The target was an EVE domain-containing protein from a Planctomycetota bacterium.

Target sequence: MAEKNHWLFKQEPESFGWKHLVADGSTWWDGVENALACKHLQAIRPHDLIFLYHTGKEKAVVGEMRALSGPAVPPKALAGSKPTVEVAPIRLLPRPVSLAEIKADPLLAGWDLVRLPRLSVLPVSPEQWNRIWELANSNG

Starting minibinder: ELERLQRRLAELRARRAVLSAQSLVANERWQRFYGSPEGDANEAKSMRLEAELKPINAEIREVEKQIFAVEARLAQ

This is the structural model for those sequences.
Amino acid sequence: MAEKNHWLFKQEPESFGWKHLVADGSTWWDGVENALACKHLQAIRPHDLIFLYHTGKEKAVVGEMRALSGPAVPPKALAGSKPTVEVAPIRLLPRPVSLAEIKADPLLAGWDLVRLPRLSVLPVSPEQWNRIWELANSNG
Amino acid sequence: ELERLQRRLAELRARRAVLSAQSLVANERWQRFYGSPEGDANEAKSMRLEAELKPINAEIREVEKQIFAVEARLAQ
């Protein structure tokens, strides 16, 4: 069986964050303008897993989402609009994993989350994915 | 009015497509050559292209909003 791909999406929580996503049930992930981030969005497949990273003051991975579909034009969008993905929440992490912890972790310090701060949609390797969960499950 | 807005949207999308393709190359080179002079040059190019794209993206959003409003009015 093909392995699921893993991703991370960044979002400012004051405008739209985990609580809004849970209240809405799902959302089309619009507003991504960076060209590399858009390219990553186009590679997402149904059922891929996605970390939600809250920017701003929080600066932490907070939860897990899943892709409901591959890239598609949202139903209410005009013809010719760029495809994006619809996502739904799965669960919060047991605790947030902060950017400071990530920068300090030897297994995560070279990750594009750290190196490329302007990139809002990025891949997560299986090793990076597992390490975030290890940190989230630790008492700290 | 609708036809004018649709032509403007097509123009903006065409301009966005050209700049976005250049931006993608710059971003990929920034990532690939991270920490080198070539990487730094491509990061700077990426930032300039994103600054050019920002007003274009804003105008696209506005024209899309206007088209939606006109189409809703005509459907009455």
């Amino acid at each position: 069986m093909a392995e699921k791909n893993h991703w991370l999406f960044k979002q400012e929580p004051e405008s739209f964050g985990w609580k809004h996503l849970v209240a809405d049930g799902s959302t089309w992930w619009d507003g991504v303008e960076n060209a590399l981030a858009c390219k990553h969005l186009q590679a997402i497949r149904p059922h891929d897993l996605i970390f939600l990273y809250h920017t701003g003051k929080e600066k932490a991975v907070v939860g897990e989402m899943r892709a409901l579909s591959g890239p598609a034009v949202p139903p209410k969008a005009l013809a010719g609009s760029k495809p994006t993905v619809e996502v739904a929440p799965i669960r919060l992490l047991p605790r947030p994993v902060s950017l400071a912890e990530i920068k300090a972790d030897p297994l995560l310090a070279g990750w594009d989350l750290v190196r490329l701060p302007r990139l809002s949609v990025l891949p997560v390797s299986p090793e990076q994915w597992n390490r975030i969960w290890e940190l989230a499950n630790s008492n700290g | 009015e609708l036809e004018r807005l649709q032509r403007r949207l097509a123009e903006l999308r065409a301009r966005r497509a050209v700049l976005s393709a250049q931006s993608l190359v710059a971003n990929e080179r920034w990532q690939r050559f991270y920490g080198s002079p070539e990487g730094d040059a491509n990061e700077a190019k990426s930032m300039r292209l994103e600054a050019e794209l920002k007003p274009i993206n804003a105008e696209i959003r506005e024209v899309e909003k206007q088209i939606f409003a006109v189409e809703a009015r005509l459907a009455q």

All structures and outcomes here were computed predictions for the binding interface, not measurements.

## Candidate 1

The binder's Gln66 to Arg variant was predicted to keep about the affinity of the starting design. Neither side chain at this helix 2 position held a steady target contact. Elsewhere, Phe68 settled against the target's Lys76 without clear benefit. The starting design remained the running best.

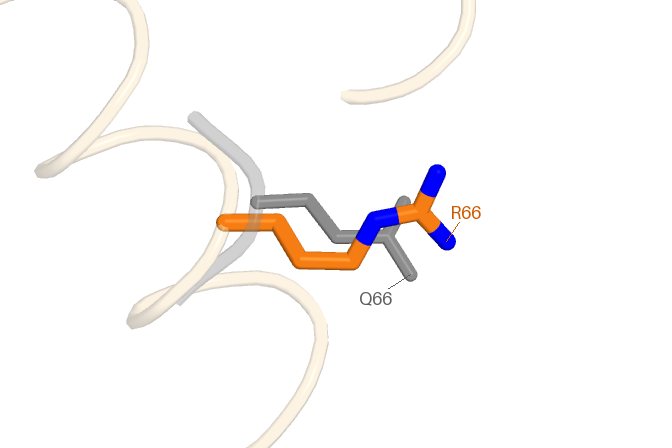
Gln66 to Arg, with no target residue near enough to draw; close-ups show old side chains gray, new ones orange and target residues blue. Throughout, dashed lines are the polar contacts of just the one model drawn; a bond that most other predictions lack is treated as absent in the text.

## Candidate 2

Predicted affinity after Arg13 to Tyr: reduced. On helix 1, arginine had hydrogen-bonded to the backbone of the target's Ala79 and rested against Gly80. The variant could not be placed confidently; a stiff aromatic ring may suit this loop less well than a flexible hydrogen-bond donor.

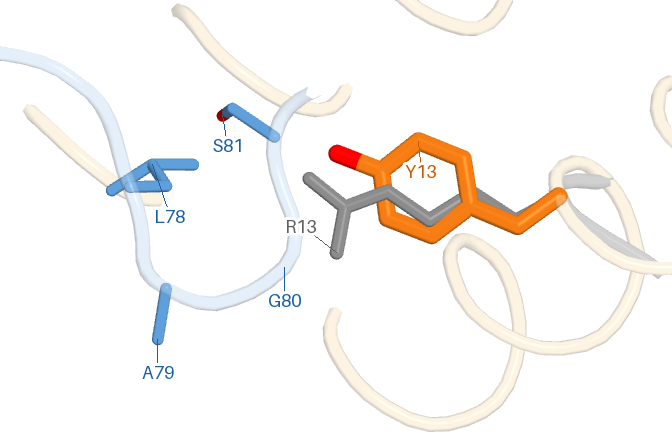
Arg13 to Tyr, overlaid on the earlier pose, beside target residues Leu78 to Ser81.

## Candidate 3

Against the running best, the Ser20 to Asp variant was modelled to bind much tighter. The helix 1 serine had only grazed the target's Ala35, whereas aspartate formed a salt bridge with its Lys82. That lysine also lay close to the binder's Arg16, so the acid probably eased a crowding of positive charge. Asp20 was carried forward.

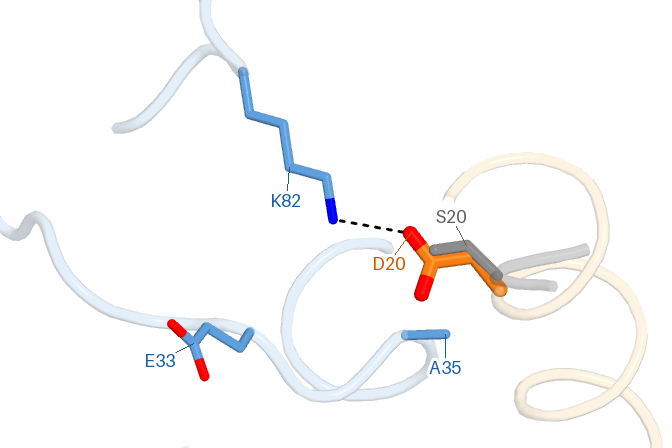
Ser20 to Asp with the target's Glu33, Ala35 and Lys82.

## Candidate 4

The computed effect of Arg16 to Glu on binding was strongly negative. The helix 1 arginine had leaned on the target's Lys82 despite their like charges, and the variant had no reliable pose. Arginine's packing may have outweighed the repulsion, especially with Asp20 one turn away.

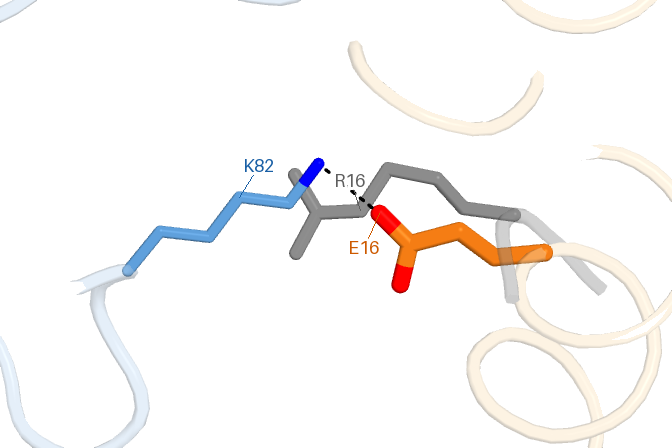
Arg16 to Glu with the target's Lys82.

## Candidate 5

The model said that Glu50 to Met with Glu64 to Gln greatly weakened the interface. On helix 2, Glu50 had formed a salt bridge with the target's Arg118, and Glu64 had lain against its Leu78. The variant's placement was uncertain. Losing the bridge was a plausible cause, but the pair could not be separated.

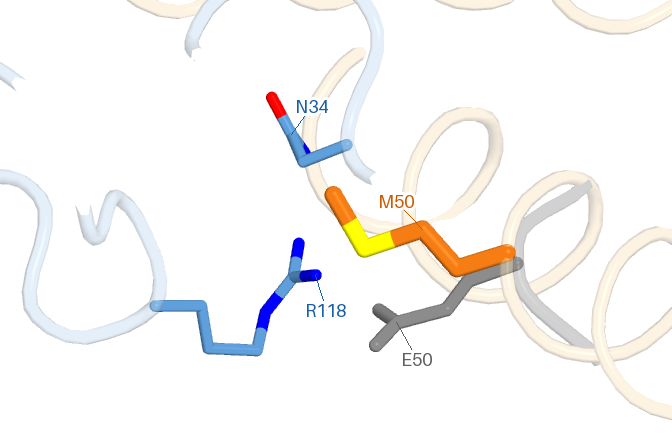
Glu50 to Met, overlaid on the earlier pose, with the target's Asn34 and Arg118.

## Candidate 6

Following Arg16 to His, the target was expected to be bound far worse than by the running best, and no dependable pose emerged. Like glutamate, histidine removed the positive charge near the target's Lys82 and shortened the side chain. This again suggested that arginine's reach or charge was useful.

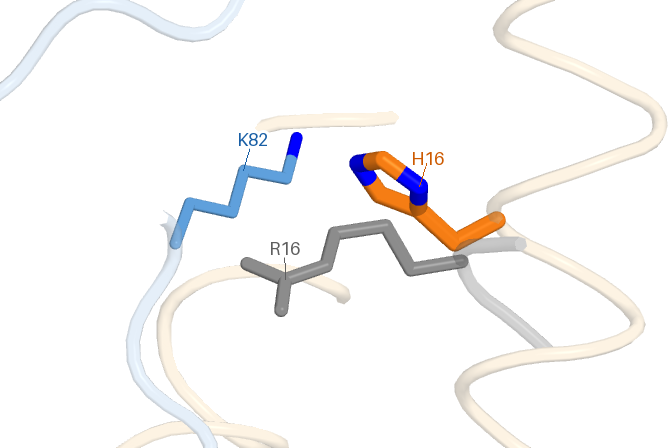
Arg16 to His with the target's Lys82.

## Candidate 7

The Gln31 to Glu variant was predicted to gain affinity. The helix 1 glutamine had hydrogen-bonded to the target's Asp112 and, through its own backbone, to Arg115. Glutamate kept the packing against Asp112 and Leu116 but replaced those bonds with a salt bridge to Arg115, which apparently outweighed the new like charge beside Asp112. Glu31 joined Asp20 in the running best.

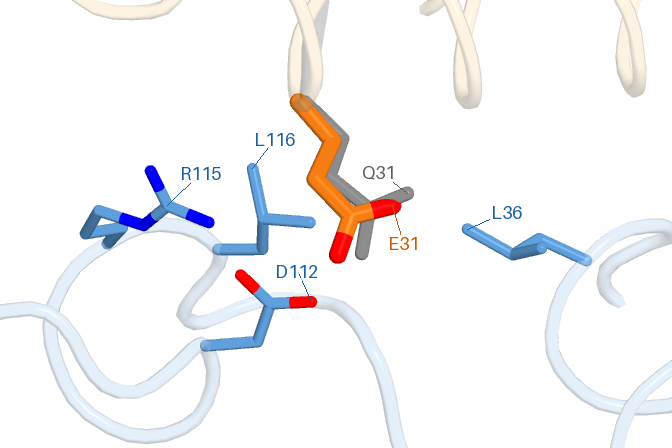
Gln31 to Glu with the target's Leu36, Asp112, Arg115 and Leu116.

## Candidate 8

Predicted affinity after Arg13 to Glu: sharply reduced. As with tyrosine, no trustworthy pose was found. Both results pointed to a need for arginine's long reach to the backbone of the target's Ala79, and a carboxylate could not have donated a hydrogen bond there.

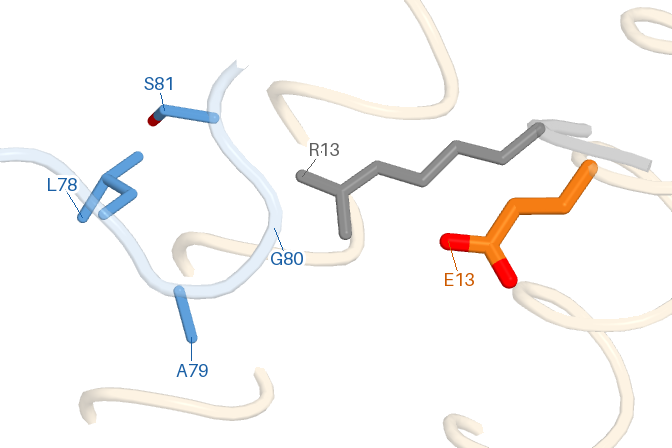
Arg13 to Glu beside target residues Leu78 to Ser81.

## Candidate 9

Against the running best, the variant combining Asn27 to Gln and Phe68 to Leu was modelled to bind tighter. On helix 1, the longer amide stayed against the target's Leu36 and added a hydrogen bond to its Asn34. On helix 2, phenylalanine had covered the target's Lys76, Ala77 and Leu78, while leucine met only Leu78. Either substitution could have supplied the gain, and both were carried forward.

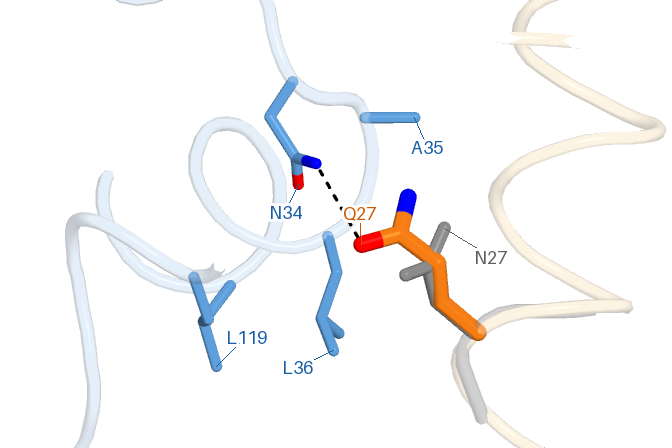
Asn27 to Gln with the target's Asn34, Ala35, Leu36 and Leu119.

## Candidate 10

The computed effect of Asn57 to Arg on binding was strongly negative. The helix 2 asparagine had nestled against the target's Glu33. Although arginine offered the complementary charge, the complex could not be modelled with confidence, perhaps because the site lacked room.

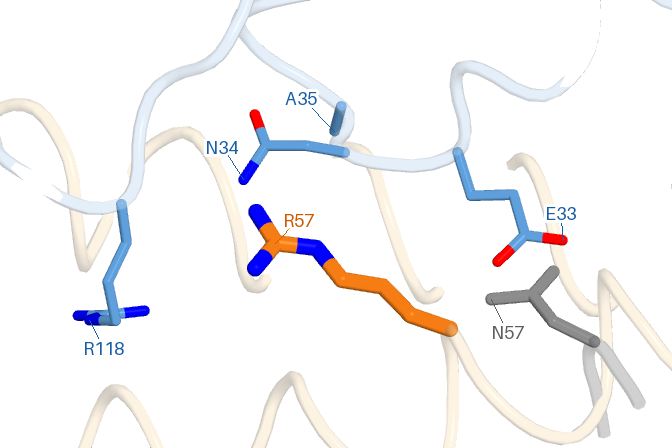
Asn57 to Arg, overlaid on the earlier pose, with the target's Glu33, Asn34, Ala35 and Arg118.

## Candidate 11

The model said that Ser23 to Asp with Arg48 to Ile left the interface about as strong. Ser23, on helix 1, had merely brushed the target's Ala35, and aspartate found no lasting partner. Position 48, on helix 2, engaged the target in neither form. The binder's Ser46 lost its hydrogen bond to the target's Arg118 at no evident cost. Neither substitution was kept.

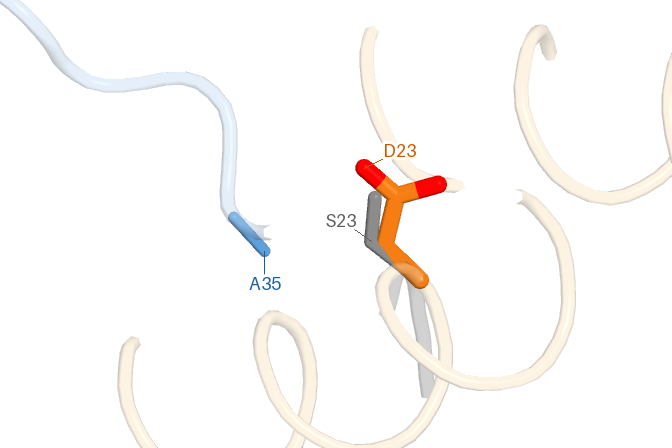
Ser23 to Asp, from the paired substitution, with the target's Ala35.

## Candidate 12

Following Ser23 to Asp alone, the target was expected to be bound about as well as by the running best. Aspartate again lacked a partner and the Ser46 bond again disappeared, so that loss did not require Ile48. Unlike at position 20, the added acid paired with no positive charge, and it was not kept.

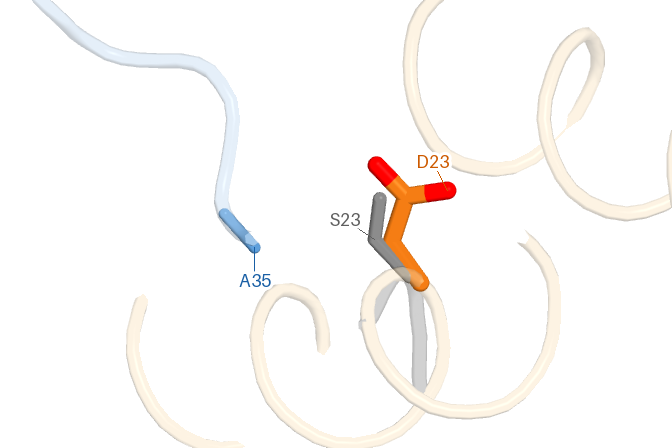
Ser23 to Asp alone with the target's Ala35.

## Candidate 13

The Arg16 to Glu variant, now built on a running best containing Gln27, Glu31 and Leu68, was predicted to lose affinity. This time glutamate formed a salt bridge with the target's Lys82, yet still fell short of arginine's packing contact. Asp20 had already paired with that lysine, so another acid may have added little while repelling its neighbour.

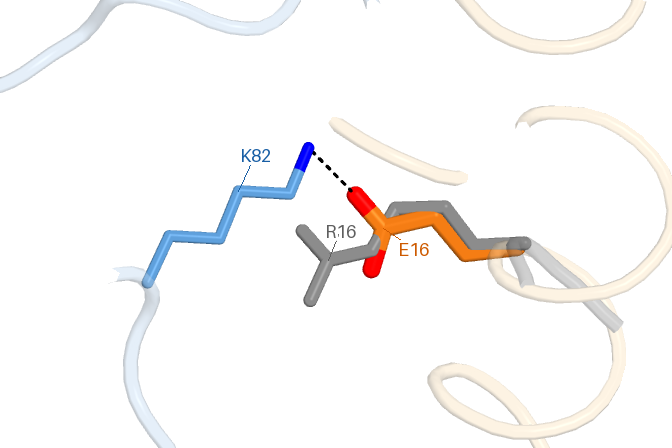
Arg16 to Glu in this later background, with the target's Lys82.

## Candidate 14

Predicted affinity after Glu71 to Ile: essentially unchanged. Both side chains on helix 2 only skimmed the target's Leu78, probably too lightly for a hydrophobic residue to help. Glu71 stayed.

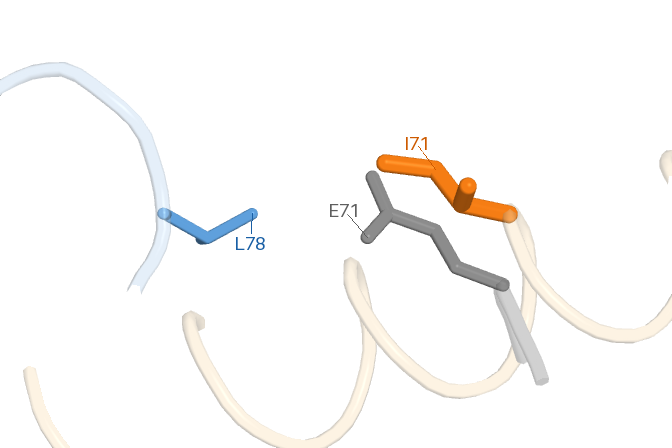
Glu71 to Ile with the target's Leu78.

## Candidate 15

Against the running best, the Arg61 to Tyr variant was modelled to bind more weakly. The helix 2 arginine had formed a salt bridge with the target's Glu33, whereas neutral tyrosine made no persistent contact. The missing charge pair likely explained the decline.

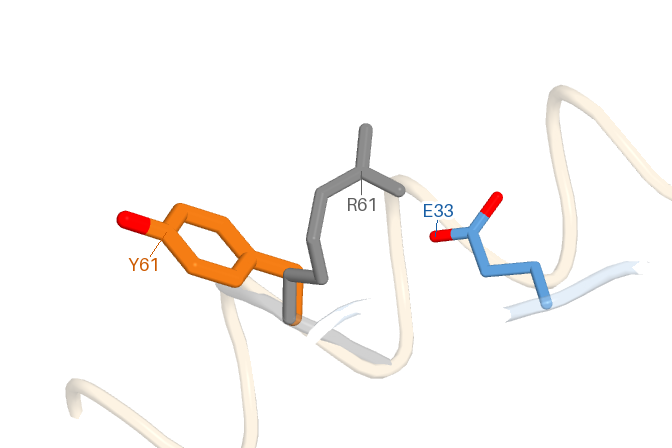
Arg61 to Tyr with the target's Glu33.

## Candidate 16

The computed effect of Glu64 to Arg on binding was strongly negative, with no convincing pose. Glutamate's packing against the target's Leu78 did not readily explain so large a drop. Its charge may have suited this lysine-bearing loop; the earlier variant containing Gln64 had also lacked it, though alongside another substitution.

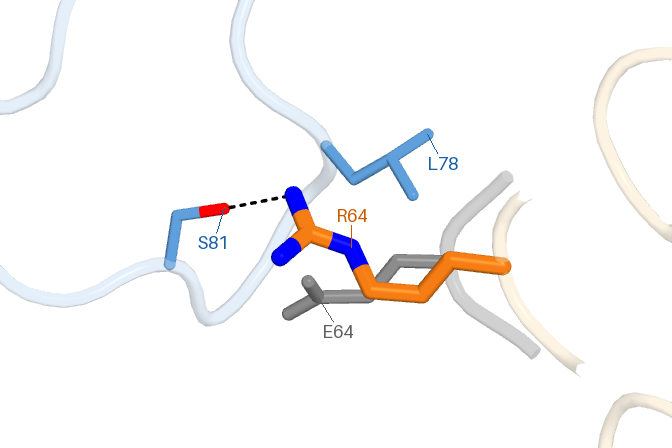
Glu64 to Arg with the target's Leu78 and Ser81.

## Candidate 17

The model said that Glu50 to Leu greatly weakened the interface. Glutamate had hydrogen-bonded to the target's Asn34 and formed a salt bridge with its Arg118; leucine scarcely reached either. The binder's Trp30 and Ser46 also let go of Arg118, and its Glu31 came away from Asp112. New contacts from the binder's Gln27 to the target's Leu36 backbone, and from Met47 to Arg118, did not compensate. Together with the Met50 variant, this suggested that the carboxylate anchored this region.

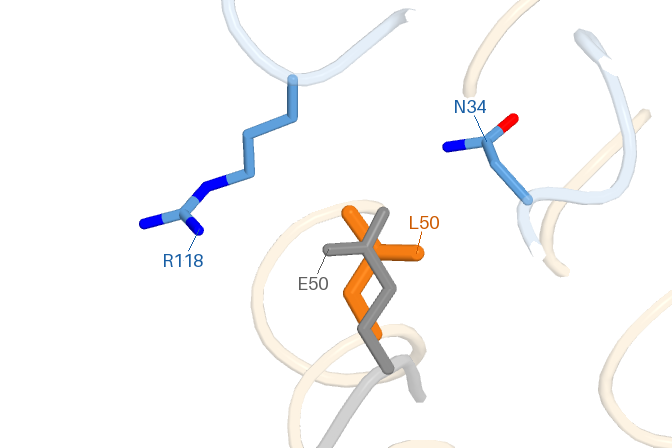
Glu50 to Leu with the target's Asn34 and Arg118.

## Overall best

Candidate 9 was the overall best, carrying Ser20 to Asp, Asn27 to Gln, Gln31 to Glu and Phe68 to Leu. It was predicted to bind far better than the starting design, with a confidently modelled interface.

Final sequence: ELERLQRRLAELRARRAVLDAQSLVAQERWERFYGSPEGDANEAKSMRLEAELKPINAEIREVEKQILAVEARLAQ

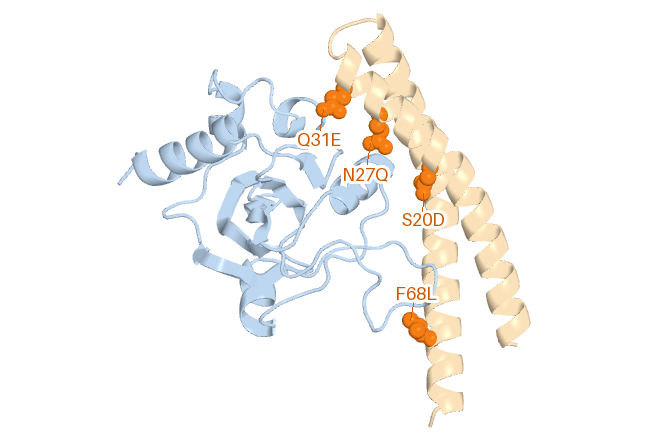
The final complex, with the target pale blue, the binder pale orange and the side chains that differ from the start as orange spheres.

## What the predictions favored

The predictions favored binder acids placed near the target's basic residues: Asp20 at Lys82, Glu50 at Arg118 and Glu31 near Arg115, although the final model showed only a backbone hydrogen bond for that last pair. They also favored long arginines at binder positions 13, 16 and 61, meeting the target's Ala79 backbone, Lys82 and Glu33 respectively. Position 57 preferred compact asparagine to arginine, and position 64 preferred glutamate. Gln27, reaching the target's Asn34, and Leu68, against its Leu78, were supported only as a pair.

Other binder contacts were present but never varied: Glu28 paired with the target's Lys39, while Leu24 lay on its Leu36, Trp30 on Leu116 to Arg118, Tyr34 on Arg115 and Ile67 on Leu78.

The predictions argued against replacing polar anchors with aliphatic or aromatic side chains, and against assuming that an opposite charge must help, as Glu16 and Arg57 illustrated. Substitutions at binder positions 23, 48, 66 and 71, which had little or no target contact, brought no clear predicted gain.